Client: An aspartate sits in a loop of my target, a DUF3237 family protein from Sphingomonadales, right against the binder's fourth helix.

The target sequence: MGPREFSVPADHNAEFIGELGFEPAFSVTIKHDPAVVIGGPKGERIYRKVTGGTVKGKINGTFYPDGTGEYSLGRSDGVIDINAHLLMRDENGEWIYLYNTGYLRPDGYYRVTSWVDADVRGKHGWVLGLFFIGSGKLAADGRSTTIDFYEVT

The starting minibinder, 82 residues long: MSEDLQEAAEAGQLFDARVEELSAEDKELVSRFIRLLMRAQSLDDYRALVREFAEENDVSPGVREALELSLRSAEALDRDRR

Backbone model:
């Protein structure tokens, strides 16, 4: 089984000139432990261990809790620099990695990008070579985060 | 679903309903509170945040109810995970 060859749908030949497009891809709900906060000279290091969660959409599965987490930085201006390393397993047992970075601002702007890795031999090779952006929302329970991800087209 | 998971979900649904009824200004207060939860390190910390936020912002009864529903959801999840 060889590596997946990158391909472009035939109907996209002229679409990379000028405007960006956004297509819904998948949504995640990520469960967390309460924070560990370390108040250093550069701001607050806010660690939240991932304990589980789900992904639904073009990828369906769950989050793997070990070795993953959010390692965000609370800045003195009130912005949180999002930094999260997440590992998902789809319904067939295929691994997908998400590296999320972005901003959560005091005014509610919550936007991230994701670098997504998947095995070239699996069914999620379509994520390789795409930019993803996400719109985040913190849950009322203080224990989960939802992010709606979009492909940049 | 466990009884505690059901309670957490019910509190979350009630939270959403309460927030929907709030003025734009009060919705923003609730949103600020929810963002502070990202730093909460324990359930006791969460409880303190509810009290302190409500006092510091002289919140309306509607906002106070939303904050209390938020806490109720977290408490139920904490019981379920024990």
């Amino acid at each position: 089984m060889g590596p997946r060859e990158f391909s472009v749908p035939a109907d996209h030949n002229a679409e990379f000139i000028g405007e960006l497009g956004f297509e819904p891809a998948f949504s995640v709900t990520i469960k967390h432990d309460p924070a560990v906060v370390i108040g250093g000279p550069k701001g607050e290091r806010i660690y939240r261990k991932v304990t589980g969660g789900t992904v639904k959409g073009k990828i369906n599965g769950t989050f793997y809790p070990d070795g993953t987490g959010e390692y965000s930085l609370g800045r003195s201006d009130g912005v949180i620099d999002i930094n999260a390393h997440l590992l998902m397993r789809d319904e067939n047992g295929e691994w997908i990695y998400l590296y999320n970075t972005g901003y959560l601002r005091p005014d509610g702007y919550y936007r991230v990008t994701s670098w997504v890795d998947a095995d070239v031999r699996g069914k999620h090779g379509w994520v390789l070579g795409l930019f993803f952006i996400g719109s985040g929302k913190l849950a009322a329970d203080g224990r989960s985060t939802t992010i709606d991800f979009y492909e940049v087209t | 679903m466990s009884e505690d998971l059901q309670e957490a979900a019910e509190a979350g649904q009630l939270f959403d309903a309460r927030v929907e009824e709030l003025s734009a200004e009060d919705k923003e207060l609730v949103s600020r509170f929810i963002r502070l939860l990202m730093r909460a390190q324990s359930l006791d910390d969460y409880r303190a945040l509810v009290r302190e936020f409500a006092e510091e912002n002289d919140v309306s009864p509607g906002v106070r109810e939303a904050l209390e529903l938020s806490l109720r959801s977290a408490e139920a999840l904490d019981r379920d995970r024990r």

Consultant: None of these binders has been made or assayed; structures and outcomes alike are predictions. Each trial mutates the best binder so far, which we call the reference.

Client: Binder S73, in helix 4, rests against that aspartate, D141. How do you rate S73V?

Consultant: Beneficial, by prediction, so it becomes the reference. Valine still meets D141, perhaps offering more packing surface. The pose also shifts, pairing binder D16 with target K137, so the gain may not be local.

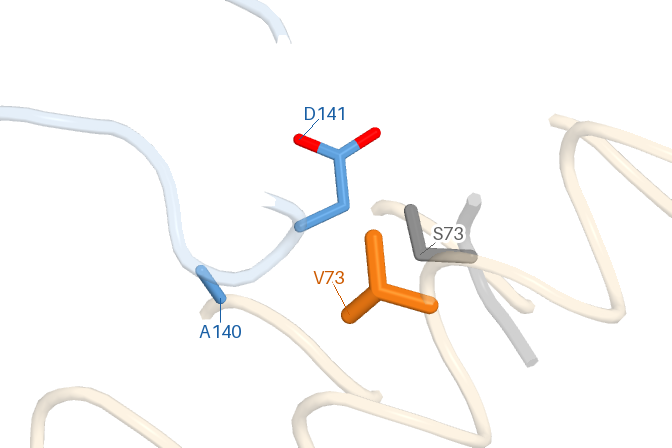
S73V beside target A140 and D141, with the old side chain gray, the new one orange and target residues blue. Here and below, any dashes link polar atoms that lie close in one sampled model; only those that persist from model to model count as bonds in the text.

Client: S70, also in helix 4, hydrogen-bonds to the backbone of target A140. If we make S70K, do we lose affinity?

Consultant: Yes, predicted affinity falls steeply, and S70 stays. No reliable pose emerges, but lysine is probably too long for a spot so near the target backbone.

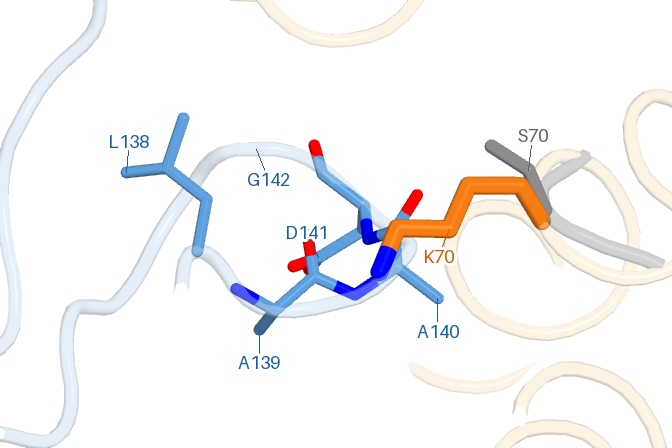
S70K laid onto the reference pose, with target L138 through G142.

Client: Y46, in helix 3, touches and hydrogen-bonds to target D141 and R143, while V73 touches D141. Is the variant with Y46N and V73I a stronger binder?

Consultant: No, it is predicted to be far weaker, and its placement is uncertain. Losing the ring or crowding position 73 could be responsible; this trial cannot separate them.

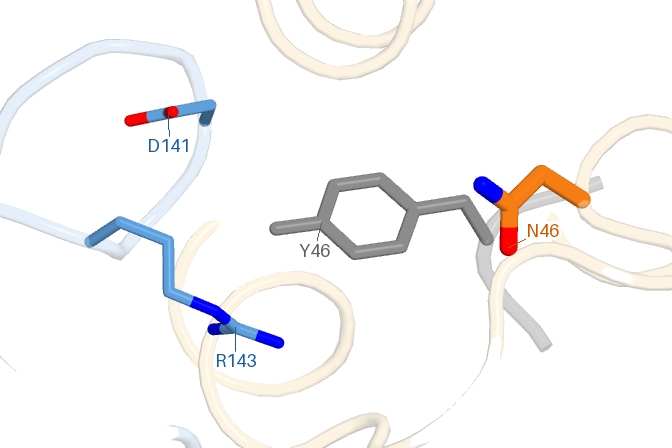
Y46N laid onto the reference pose, near target D141 and R143.

Client: Would swapping the reference for Y46R, replacing that same tyrosine alone, improve our hit?

Consultant: No, expect a large setback, with no dependable binding geometry. One possibility is repulsion between the new arginine and target R143.

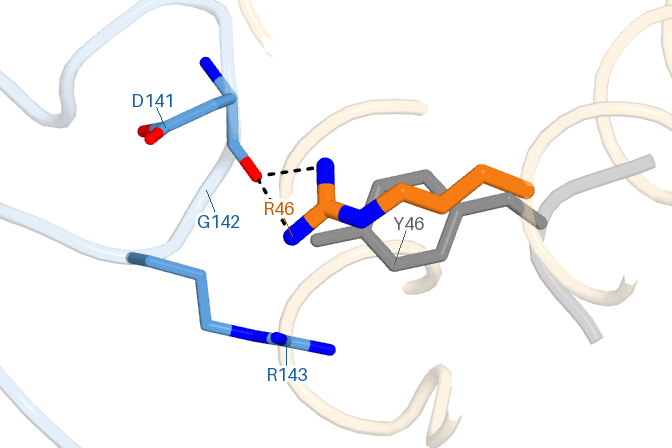
Y46R with target D141, G142 and R143.

Client: Binder loop residue Q41 only grazes target P34 and A35. Rate Q41R together with Y46I.

Consultant: Most likely neutral for predicted binding, so neither is kept. R41 hydrogen-bonds to target A35's backbone, while I46 has no lasting target contact. Tyrosine's bonds may be dispensable if position 46 stays hydrophobic, though R41 could be masking a loss.

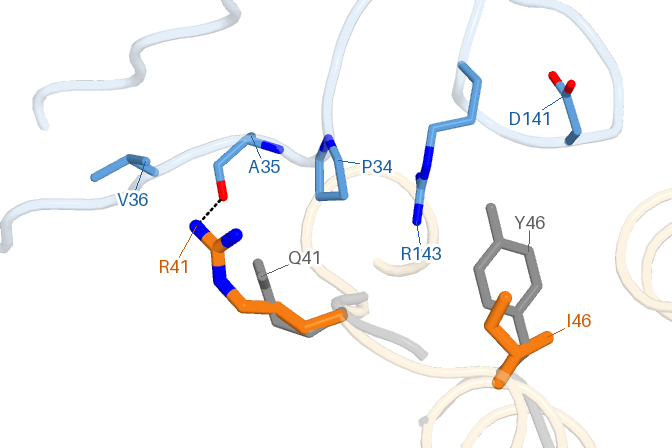
Q41R and Y46I with target P34, A35, V36, D141 and R143.

Client: If we make Y46K, again replacing the ring beside target D141 and R143, do we lose affinity?

Consultant: Yes, computed affinity drops sharply, leaving no trustworthy pose. As with arginine, positive charge seems a poor substitute for a largely hydrophobic side chain here.

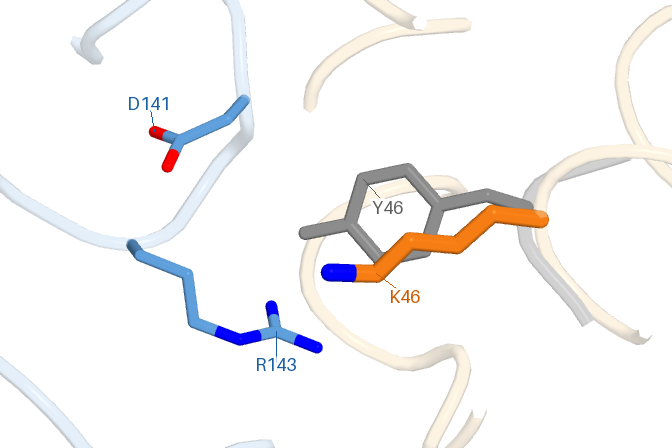
Y46K laid onto the reference pose, beside target D141 and R143.

Client: R35, in helix 2, lies against target I80 and L104 and hydrogen-bonds to G78's backbone. Is the R35E variant a stronger binder?

Consultant: No, it is modelled as much weaker, without a convincing pose. Glutamate cannot donate a hydrogen bond to a backbone carbonyl, and its charge is probably costly beside hydrophobic residues.

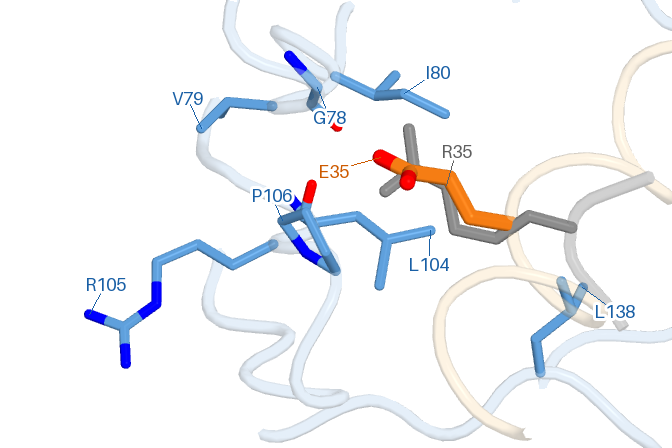
R35E among target G78, I80, L104, R105 and their neighbours.

Client: L77, in helix 4, just brushes target D141. Would moving to L77N improve our hit?

Consultant: Yes, a predicted improvement, and our new reference. N77 hydrogen-bonds to D141; an amide plausibly suits this acidic residue better than leucine's hydrocarbon does.

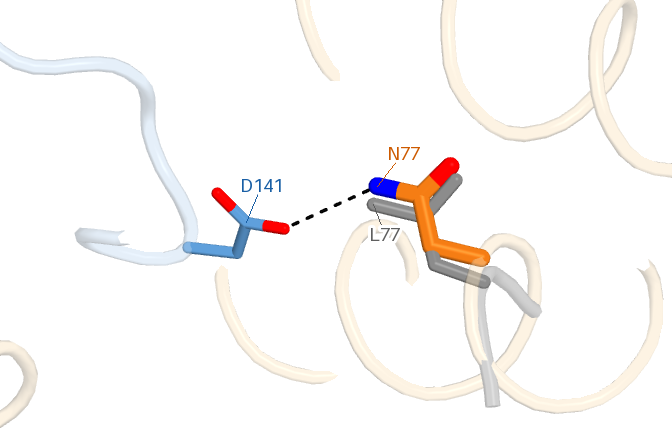
L77N beside target D141.

Client: Binder L37, in helix 2, leans on target D141, and its backbone hydrogen-bonds to R143. How does L37Y rate?

Consultant: Very harmful in the predictions, so it is dropped. Tyrosine makes the same contacts, which leaves the loss unexplained, though its bulk may fit poorly against the loop.

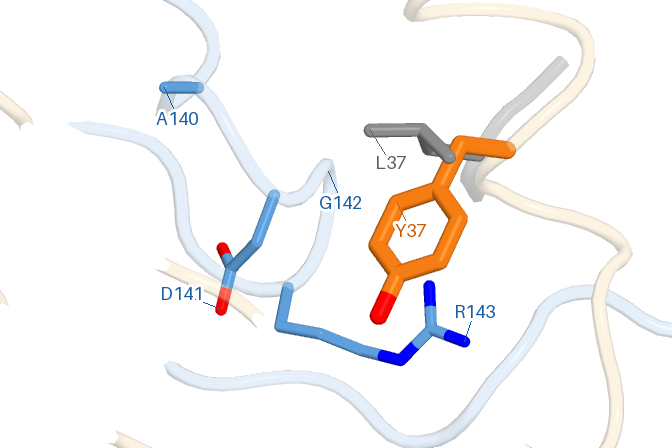
L37Y with target A140 through R143.

Client: N77 now has that hydrogen bond to target D141. Does N77P cost us affinity?

Consultant: Yes, expected affinity falls, despite a new salt bridge between binder D80 and target K31. Proline loses hold of D141 and may also distort helix 4. N77 stays.

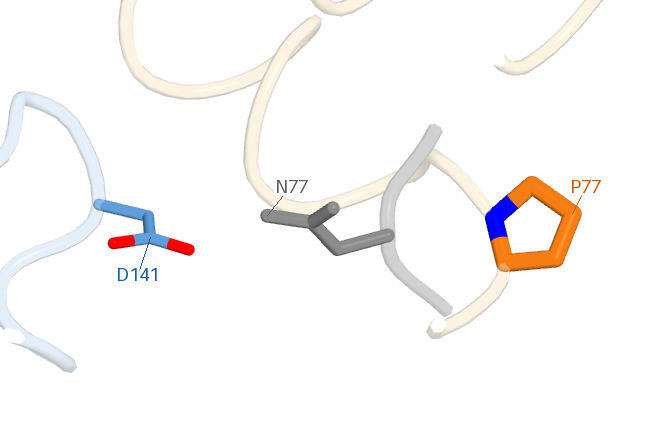
N77P beside target D141.

Client: F15, in helix 1, sits against target A140. Does the F15T variant bind more strongly?

Consultant: No, far more weakly by prediction, with no well-defined pose. Threonine is probably too small to cover A140, and the ring may also support the binder's own fold.

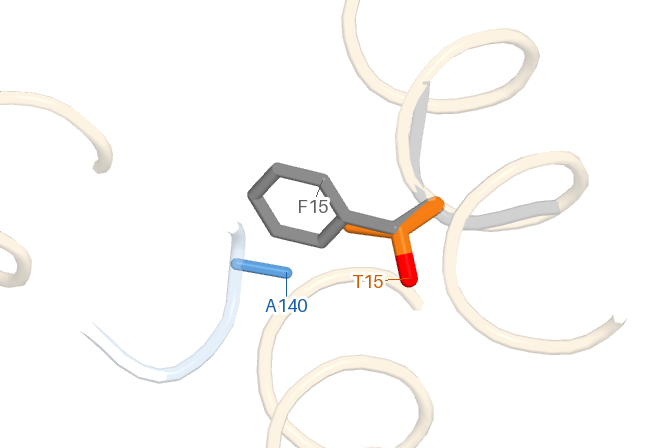
F15T laid onto the reference pose, near target A140.

Client: R39, in helix 2, touches target V37 and forms a salt bridge with E44. Would trading the reference for R39F improve our hit?

Consultant: No, it is computed to be a lateral change, so R39 remains. Phenylalanine nestles against target A35, V37 and I46. That hydrophobic contact may offset losing both the salt bridge and binder S31's hydrogen bonds.

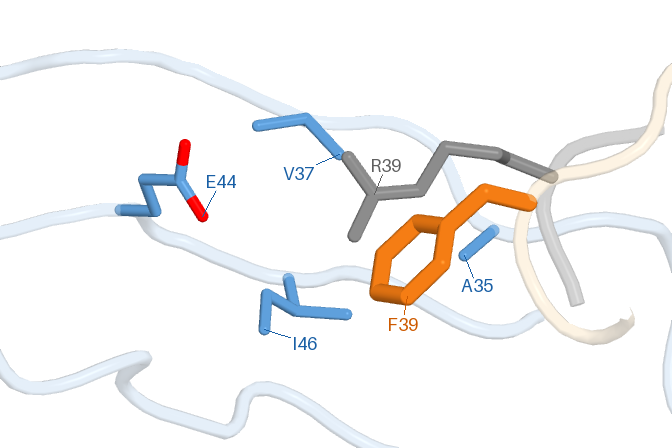
R39F with target A35, V37, E44 and I46.

Client: In helix 2, E28 touches target P106 and D107, and binder L37 still leans on target D141. Rate E28A with L37A.

Consultant: Beneficial, the predictions say, and both enter the reference. Binder A28 still touches D107, and A37 keeps the backbone bond to target R143. Binder R35 and Q41 gain hydrogen bonds to the target backbone at R105 and A35. Smaller side chains may let the helix settle better, but neither mutation can take the credit alone.

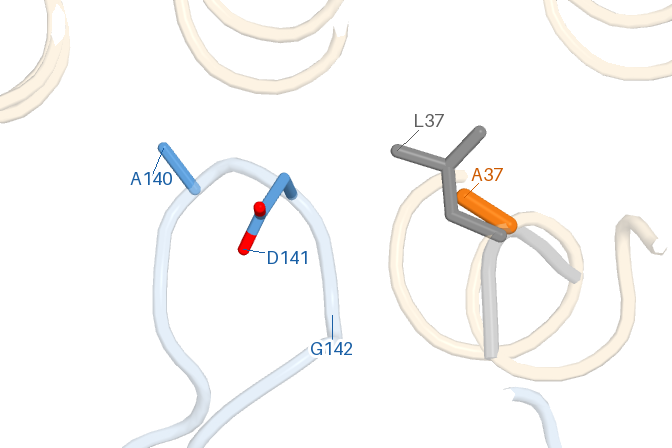
L37A with target A140, D141 and G142.

Client: S31, in helix 2, hydrogen-bonds to the target backbone at P106 and G108. If we make S31Y, do we lose affinity?

Consultant: No, predicted affinity holds about level, and the reference stands. Tyrosine lies against target D107 and G108, apparently exchanging hydrogen bonds for packing of similar worth.

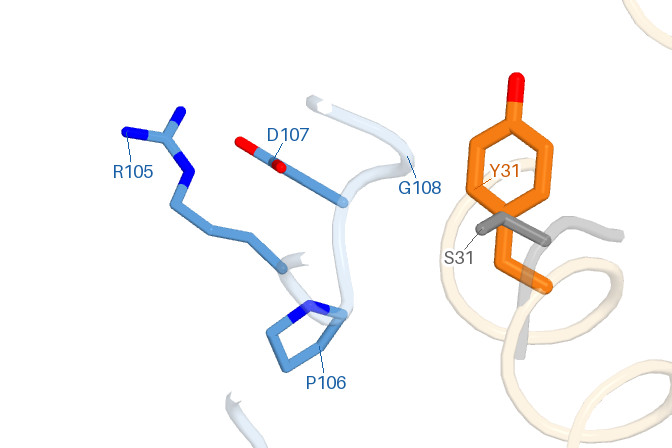
S31Y with target R105 through G108.

Client: D16, in helix 1, forms a salt bridge with target K137. Is the D16K variant stronger?

Consultant: No, it is predicted to be a weaker binder. K16 finds no stable partner on the target, probably because an attractive pair becomes two like charges.

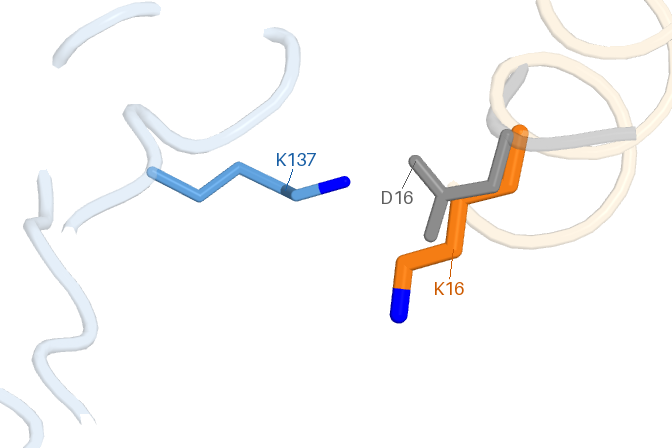
D16K beside target K137.

Client: M38, in helix 2, touches target R48 and G142, and its backbone bonds to target A35 and R143. Would switching to M38L improve our hit?

Consultant: No, a modelled setback. Leucine keeps the A35 and G142 contacts but loses R48 and R143. Its branched side chain seems to lack methionine's flexible reach.

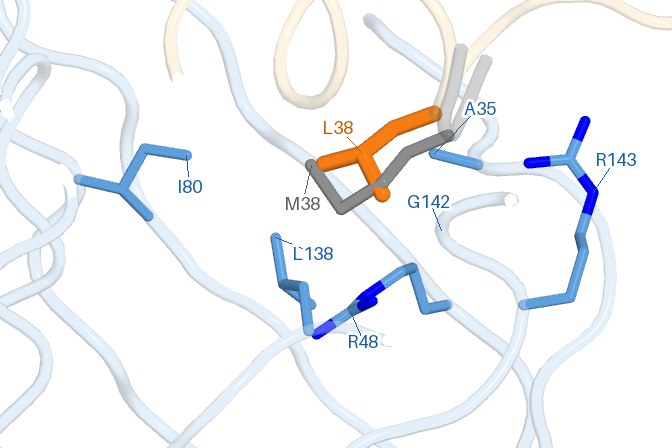
M38L among target A35, R48, I80, L138, G142 and R143.

Client: Q41 now hydrogen-bonds to the backbone of target A35. How do you rate Q41F?

Consultant: Most likely harmful, going by the prediction, so Q41 stays. The ring spreads over target P34, A35 and V36, but that packing apparently cannot repay the lost hydrogen bond.

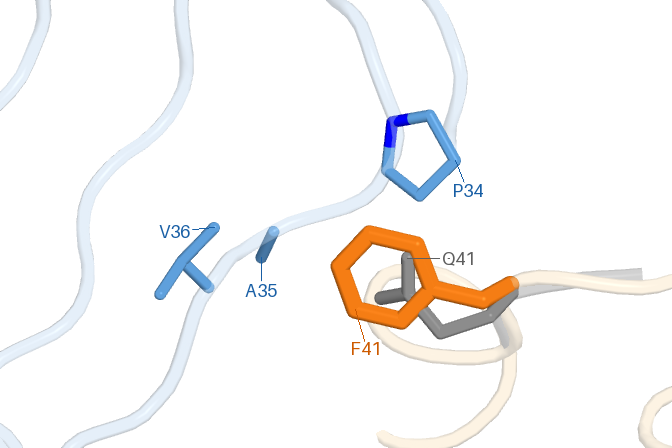
Q41F with target P34, A35 and V36.

Client: Binder R35 now bonds to the target backbone at G78 and R105 while touching I80 and L104. If we make R35Q, do we lose affinity?

Consultant: No, we are predicted to gain it, and the mutation is kept. Glutamine retains only the L104 contact and the R105 bond, so contacts alone don't explain the gain. A neutral hydrogen-bond donor may be easier to bury here than either arginine or glutamate.

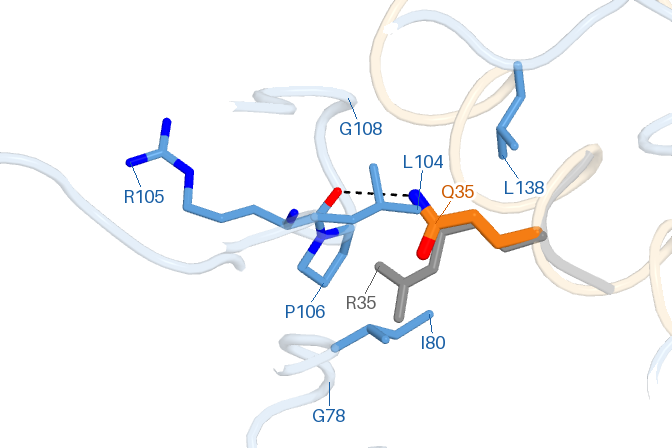
R35Q among target G78, I80, L104, R105 and their neighbours.

Client: Which design is best overall?

Consultant: The one carrying E28A, R35Q, L37A, S73V and L77N. It is predicted to bind far better than the start, with a confidently modelled interface.

Its sequence: MSEDLQEAAEAGQLFDARVEELSAEDKALVSRFIQLAMRAQSLDDYRALVREFAEENDVSPGVREALELSLRVAEANDRDRR

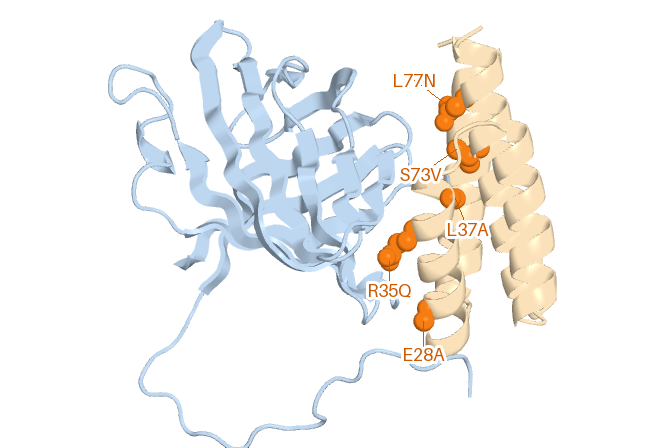
The whole final complex, with the target pale blue, the binder pale orange and side chains that differ from the start as orange spheres.

Client: So what does this target want from a binder?

Consultant: The predictions favor a close fit around the target loop from A140 to R143. On the binder, that means an aromatic F15 and a small, hydrogen-bonding S70 at A140, a compact hydrophobic V73 and an amide N77 at D141, and a flexible M38 reaching target R48. Binder I34 covers target L138 and A140, though no trial varies it. Alanines at binder positions 28 and 37 are favored as a pair.

Beyond that loop, they favor an acidic D16 facing target K137, and neutral Q35 and polar Q41 bonding to the target backbone. Binder positions 31 and 39 accept either polar contacts or aromatic packing, while 46 appears to prefer some hydrophobic character.

They disfavor positive charge at binder positions 16, 46 and 70, negative charge at 35, aromatic rings at 37 and 41, a small side chain at 15, leucine at 38 and proline at 77.